Scientist: The target is a DUF2281 domain-containing protein from Cyanophyceae: MPTLTLTDEQVIELAQKLPDRKKHELLKLLLMQPWESWAKLTHDGPEKARQAAAQRGKDWDGMTEDEREEFIDELLHED

The starting design is an 82-residue minibinder: SSKEKEKKKEKTEIILTIFFQSYKQHDKNFVKGLDAIEDSKDLSKEEKKKLIKKLFKNYMKLNKKMQKTFKEIMEKWEKYQQ

Predicted structure:
Amino acid sequence: MPTLTLTDEQVIELAQKLPDRKKHELLKLLLMQPWESWAKLTHDGPEKARQAAAQRGKDWDGMTEDEREEFIDELLHED
Amino acid sequence: SSKEKEKKKEKTEIILTIFFQSYKQHDKNFVKGLDAIEDSKDLSKEEKKKLIKKLFKNYMKLNKKMQKTFKEIMEKWEKYQQ
């Protein structure tokens, strides 16, 4: 049975051509897998979120999902 | 400068950590919402279908926003890794 061999770059290129729903499914699948650094990134996430919000006078635990997404976007674009 | 780049790298990693926590909770909230609708004894079958459709639509709308944010986080994270 012949095998199909793709480079990493070719795999990424094909993923970019997926419909939006399939891109979402792929993103969810990848985020749920254990990456090498995944354990480090997830161990103190709630505490880091609370600290980042408190530093800006905000209450992370009291935020809705939309408010949390806006807060993350604001953090990302701070100078 | 190298010190400024390292500081931005650390901030980006913190943002990524916060994003993963938010994404995990978003997925849990969807499952909880779906279960609450399915388990309701006060809703007709037709009412459940309408609510599930609305729940899914809202879930996907926020997912699209989160996908955009994740892409931007990863672009910055990769930039500061090099």

How does it sit on the target?

Colleague: It uses two helices. On the first, I15 rests against target L75 and L76, I18 against target K48, A49, W60 and I72, and F20 against target L31 and W38. The second runs from target H24 and L27 past E69 to L76 and H77. These structures, like every change in binding we discuss, are computed rather than measured.

Scientist: Can you tell me whether T17M, the first step, improves or worsens binding?

Colleague: Neither; it is predicted to be about neutral. On helix 1, threonine lies against target L41 and K48 and hydrogen-bonds to the L41 backbone. Methionine keeps the packing but loses that bond, while binder Y23 and Y59 gain contacts with target L27 and H24. These changes may offset each other, and the starting design stays.

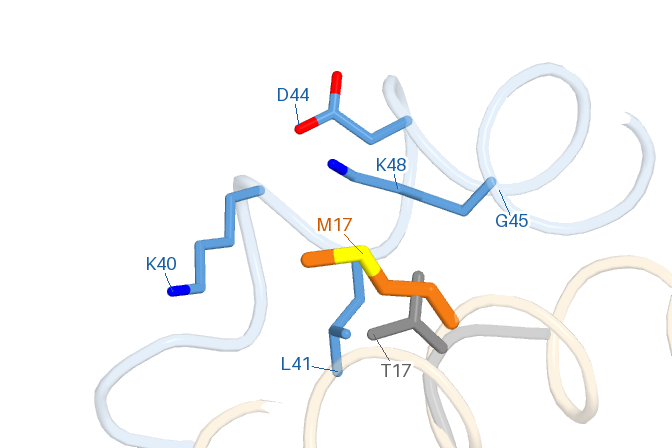
T17M, with the old side chain gray, the new one orange, and target K40, L41, D44, G45 and K48 blue. In every panel, a dashed line is a polar contact in that particular model; the discussion ignores those that don't recur across predictions.

Scientist: Does Y23A strengthen or weaken the complex?

Colleague: It strengthens the predicted complex, making this the best design so far. The helix 1 tyrosine leans on target L31, whereas alanine just grazes target W35. Binder F20 moves from target L31 to W35, and binder K28 and F30 reach target M32 and L27. Removing the ring may let the helix settle better, despite losses that include binder D27's salt bridge to target K28.

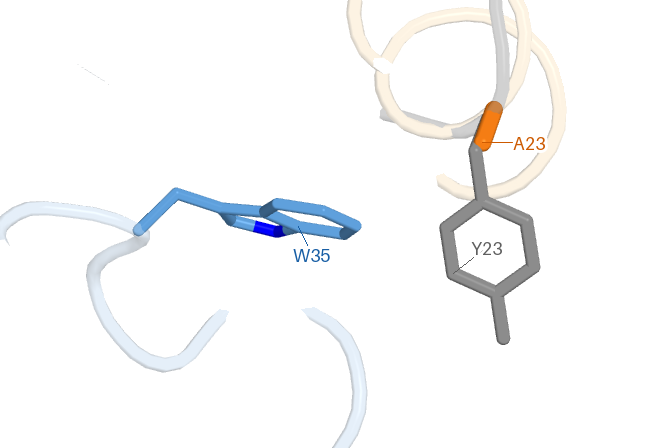
Y23A beside target W35, with the old binder laid onto the new pose.

Scientist: With A23 carried forward, tell me whether I15D affects binding.

Colleague: It seems to: predicted binding weakens sharply. Isoleucine on helix 1 covers target L75 and L76, and burying a charge against those leucines is probably costly. The variant cannot be placed reliably, so its contacts are unknown.

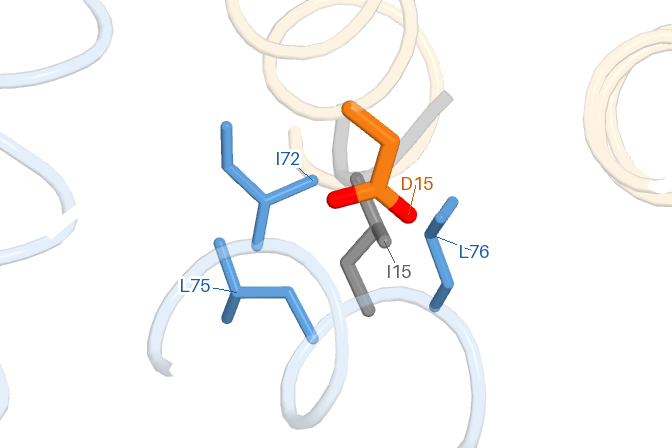
I15D with target I72, L75 and L76.

Scientist: True or false: D35W would outperform the best design so far.

Colleague: False, it is expected to underperform. The helix 1 aspartate forms a salt bridge with target K28, while tryptophan finds no lasting partner. Binder F20 and F30 also lose packing, though F19 gains some. A large neutral ring seems a poor replacement for the charge pair.

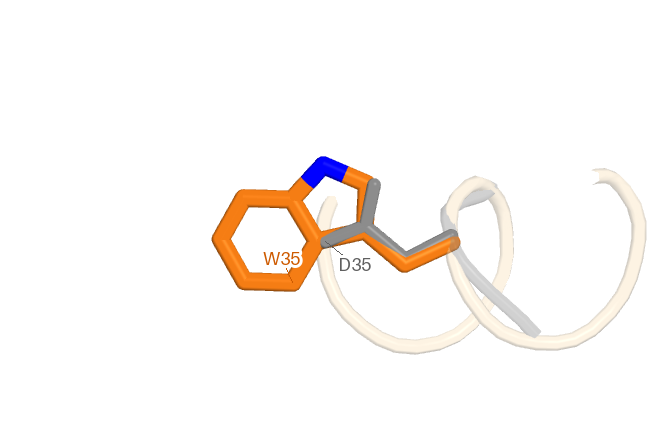
D35W, with the old binder laid onto the new pose and no target residue near enough to draw.

Scientist: Can you tell me whether K76Y improves or worsens binding to the target?

Colleague: It is predicted to worsen it greatly. Near the end of helix 2, the lysine lies along target L76 and hydrogen-bonds to its backbone. A rigid ring may be unable to do both, though the tyrosine variant has no dependable pose to check that against.

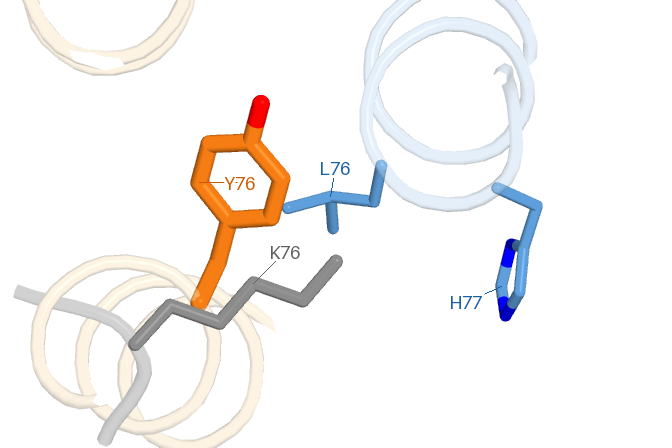
K76Y with target L76 and H77.

Scientist: Is the complex stronger or weaker with V31N?

Colleague: The modelled complex is far weaker. Valine on helix 1 nestles against target K28, L31 and M32. Asparagine holds no stable contact there, the binder shifts, and its neighbouring K28 and F30 lose their packing. This largely greasy patch probably offers a polar amide little in return for shedding water.

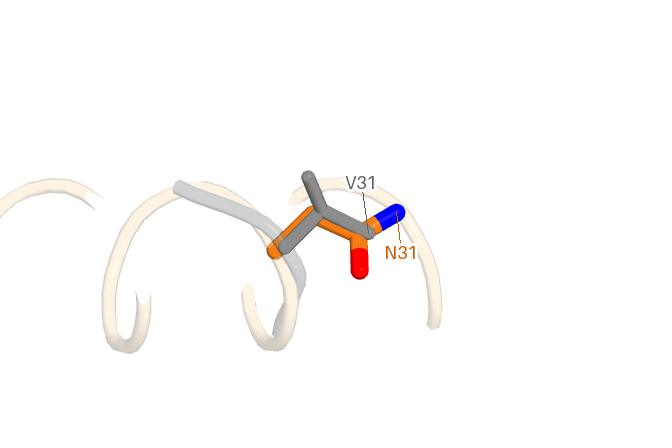
V31N, with the old binder laid onto the new pose and no target residue within drawing range.

Scientist: Tell me whether K5R has any effect on binding.

Colleague: It appears to: computed binding improves, and R5 joins A23 in the best design so far. Both side chains are positive, and neither keeps in touch with the target from this spot early in helix 1. The contacts don't explain the gain.

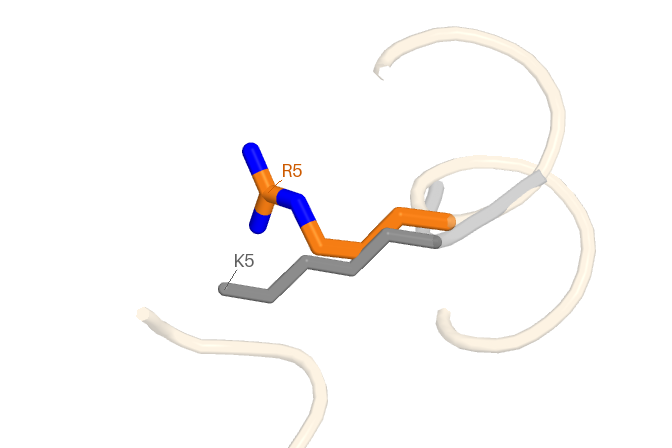
K5R, with no target residue close enough to be drawn.

Scientist: True or false: adding F19L would beat that design.

Colleague: False, it is predicted to fall far behind. The helix 1 phenylalanine only brushes target E69 and I72, yet with leucine the binder has no trustworthy placement. The ring may fill space that supports the interface, but such light contacts don't account for so large a loss.

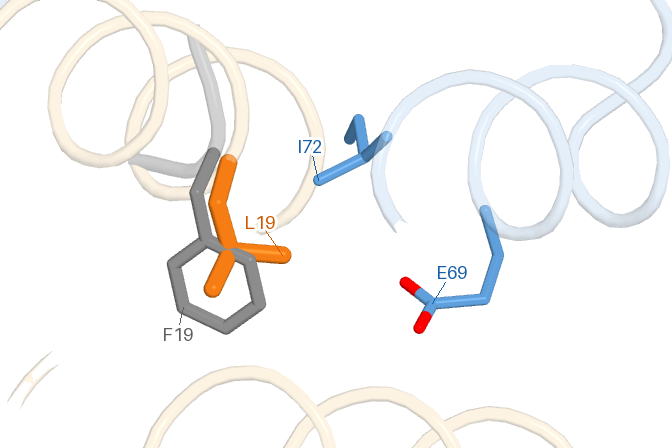
F19L with target E69 and I72.

Scientist: Can you tell me whether I15V helps or hurts binding?

Colleague: Neither; the prediction is about level, so I15 stays. Valine still lies against target L75 and L76, while binder K11 trades its salt bridge with target E78 for a backbone hydrogen bond. Unlike aspartate, valine preserves a branched hydrocarbon surface, which appears to be enough.

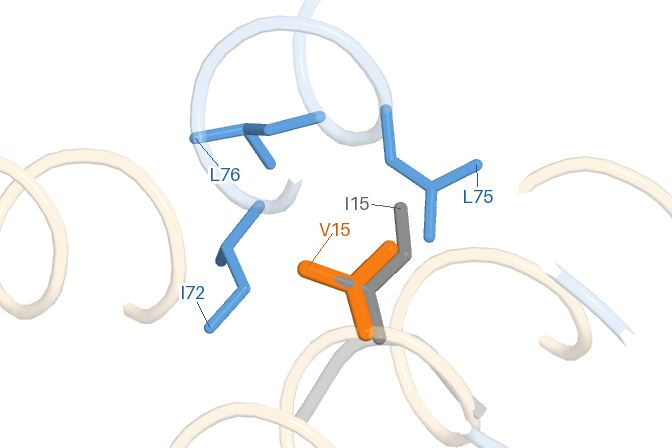
I15V with target I72, L75 and L76.

Scientist: Does the I73F substitution strengthen or weaken the complex?

Colleague: It greatly weakens the predicted complex. Isoleucine on helix 2 sits against target L76, and no reliable arrangement emerges with phenylalanine. Both are hydrophobic, so the likely trouble is the ring's size or shape.

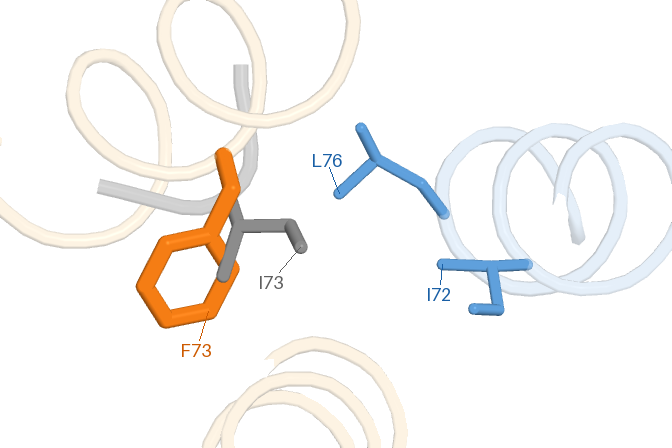
I73F with target I72 and L76.

Scientist: Tell me whether Y59G changes how well the binder holds on.

Colleague: It seems to: modelled binding drops steeply. The helix 2 tyrosine only skims target L31, but with glycine that contact goes and the binder shifts. Binder K24 and D27 lose target W35, and F20 leaves target L41 while gaining W38 and T42. Glycine removes bulk and tends to loosen helices, so the damage may be to the binder's own structure.

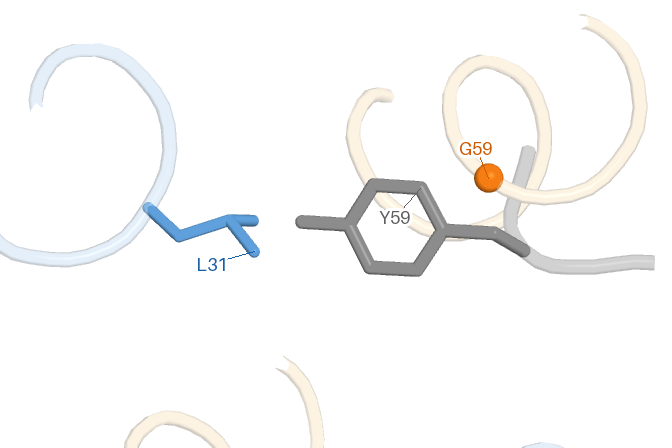
Y59G with target L31.

Scientist: True or false: K76V would bind better than the best design so far.

Colleague: False, its predicted binding is far poorer. Valine still touches target L76 but cannot make the hydrogen bond to its backbone. Farther off, binder F20, A23 and D27 lose target W35. Together with the tyrosine result, this suggests that lysine's reach and amino group both matter.

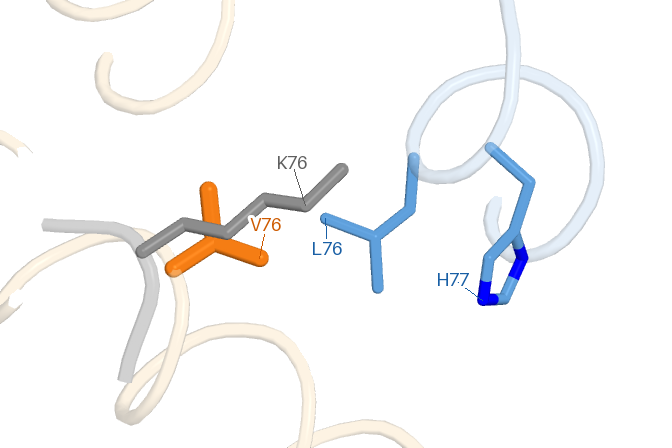
K76V with target L76 and H77.

Scientist: Does the next step, A23I, improve or worsen binding?

Colleague: It worsens predicted binding. In the best design so far, alanine sits snugly against target W35. Isoleucine instead makes glancing contact with target W38, and binder D27 loses its hydrogen bond to W35. Since alanine also beats tyrosine, a small side chain probably leaves W35 room to approach the helix.

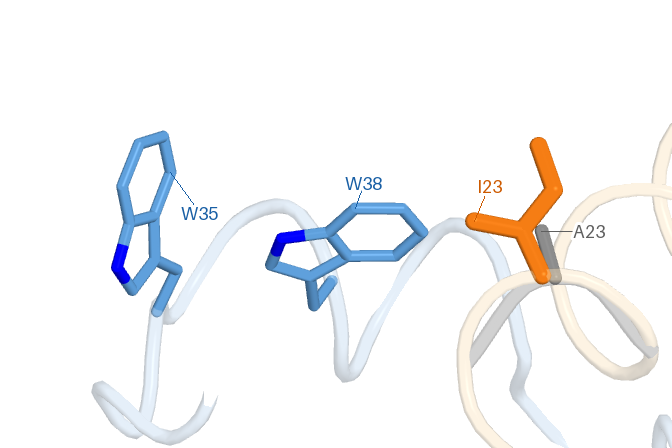
A23I with target W35 and W38.

Scientist: Would Q21N strengthen or weaken the complex?

Colleague: It is expected to weaken it. Both amides rest on target G45 and P46 from helix 1, but asparagine is one methylene shorter. Binder A23 and D27 lose target W35, although I14 and F20 gain packing elsewhere. The shorter side chain may keep its contacts at the expense of the fit around W35.

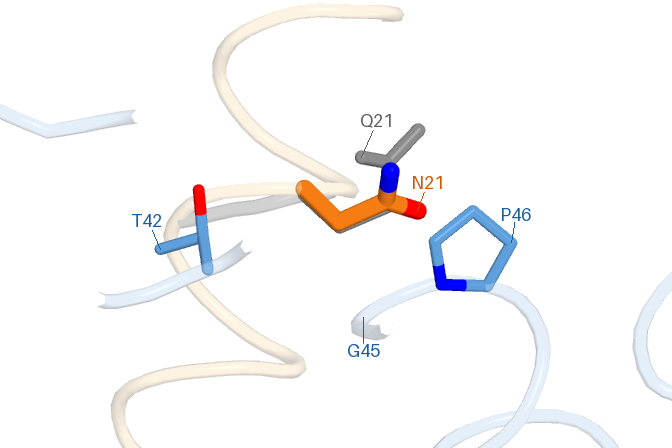
Q21N with target T42, G45 and P46.

Scientist: Tell me whether D35Q affects binding.

Colleague: It seems to: computed binding is much weaker. Glutamine still reaches target K28, but a neutral hydrogen bond replaces the salt bridge, and binder F56 loses target L27. Both substitutions here remove the negative charge, which suggests it matters. The contacts don't say why glutamine costs more than tryptophan.

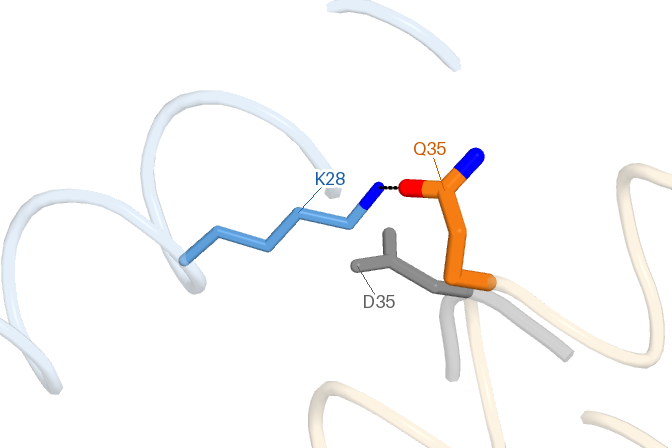
D35Q with target K28.

Scientist: True or false: Q25E would outperform the best design so far.

Colleague: True, it is predicted to bind better, and E25 is carried forward. Glutamine on helix 1 hardly reaches target E65 and R68, whereas glutamate forms a salt bridge with R68. The side chains are nearly the same size, so the new charge pair is the likely cause.

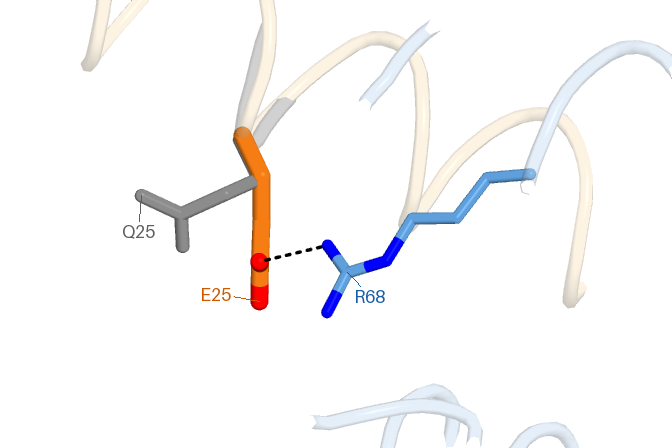
Q25E with target R68.

Scientist: Can you tell me whether I15Q improves or worsens that design's binding?

Colleague: It worsens predicted binding by a wide margin. Glutamine keeps the contacts with target L75 and L76 and even hydrogen-bonds to the L75 backbone, but binder K11 loses its salt bridge to target E78. With valine tolerated and aspartate also costly, the site appears to favor a nonpolar side chain.

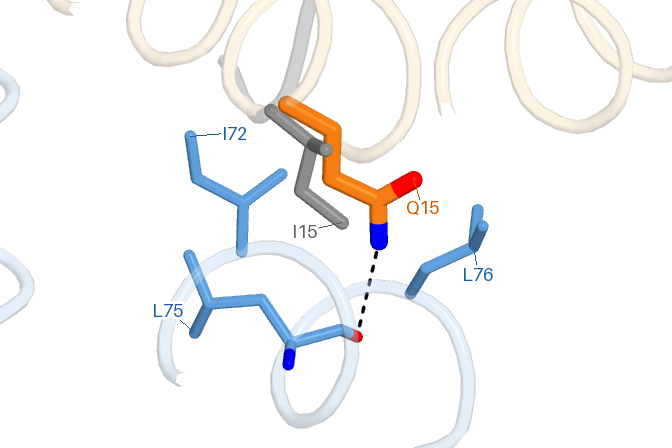
I15Q with target I72, L75 and L76.

Scientist: Which design comes out best overall?

Colleague: The one carrying K5R, Y23A and Q25E. It is predicted to bind far better than the start, and its interface is modelled with confidence.

Its sequence is: SSKEREKKKEKTEIILTIFFQSAKEHDKNFVKGLDAIEDSKDLSKEEKKKLIKKLFKNYMKLNKKMQKTFKEIMEKWEKYQQ

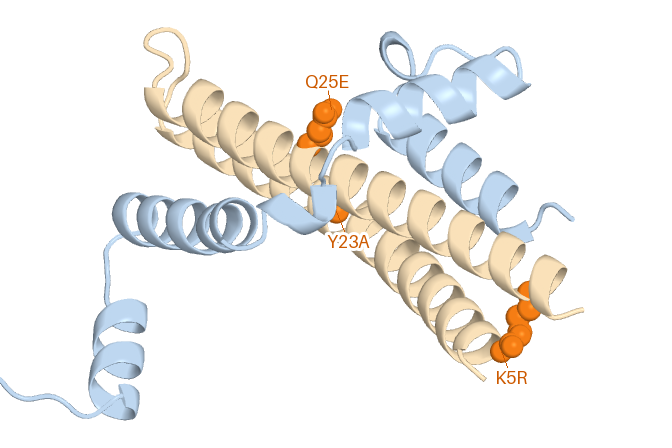
The whole final complex, with the target pale blue, the binder pale orange, and the side chains changed by K5R, Y23A and Q25E as orange spheres.

Scientist: So what does this target want from a binder?

Colleague: The predictions favor branched, nonpolar side chains on its hydrophobic patches: isoleucine or valine at binder position 15 against target L75 and L76, isoleucine at 73 against L76, and valine at 31 against target K28 and M32. Binder I18, F20 and F30 add packing, though no substitution tests them. Alanine at 23 and glutamine at 21 appear to preserve the fit around target W35.

Among the polar contacts, they favor acids facing the target's basic residues, with binder D35 at target K28 and binder E25 at target R68, plus a lysine at 76 that reaches the backbone of target L76. They also favor binder R5, F19 and Y59, so sparse contact doesn't mean a position is free to change.

On these predictions, the things to avoid are polar side chains at 15 and 31, bulk at 23, an aromatic ring at 73, a shorter amide at 21, and loss of the charge at 35 or the lysine at 76.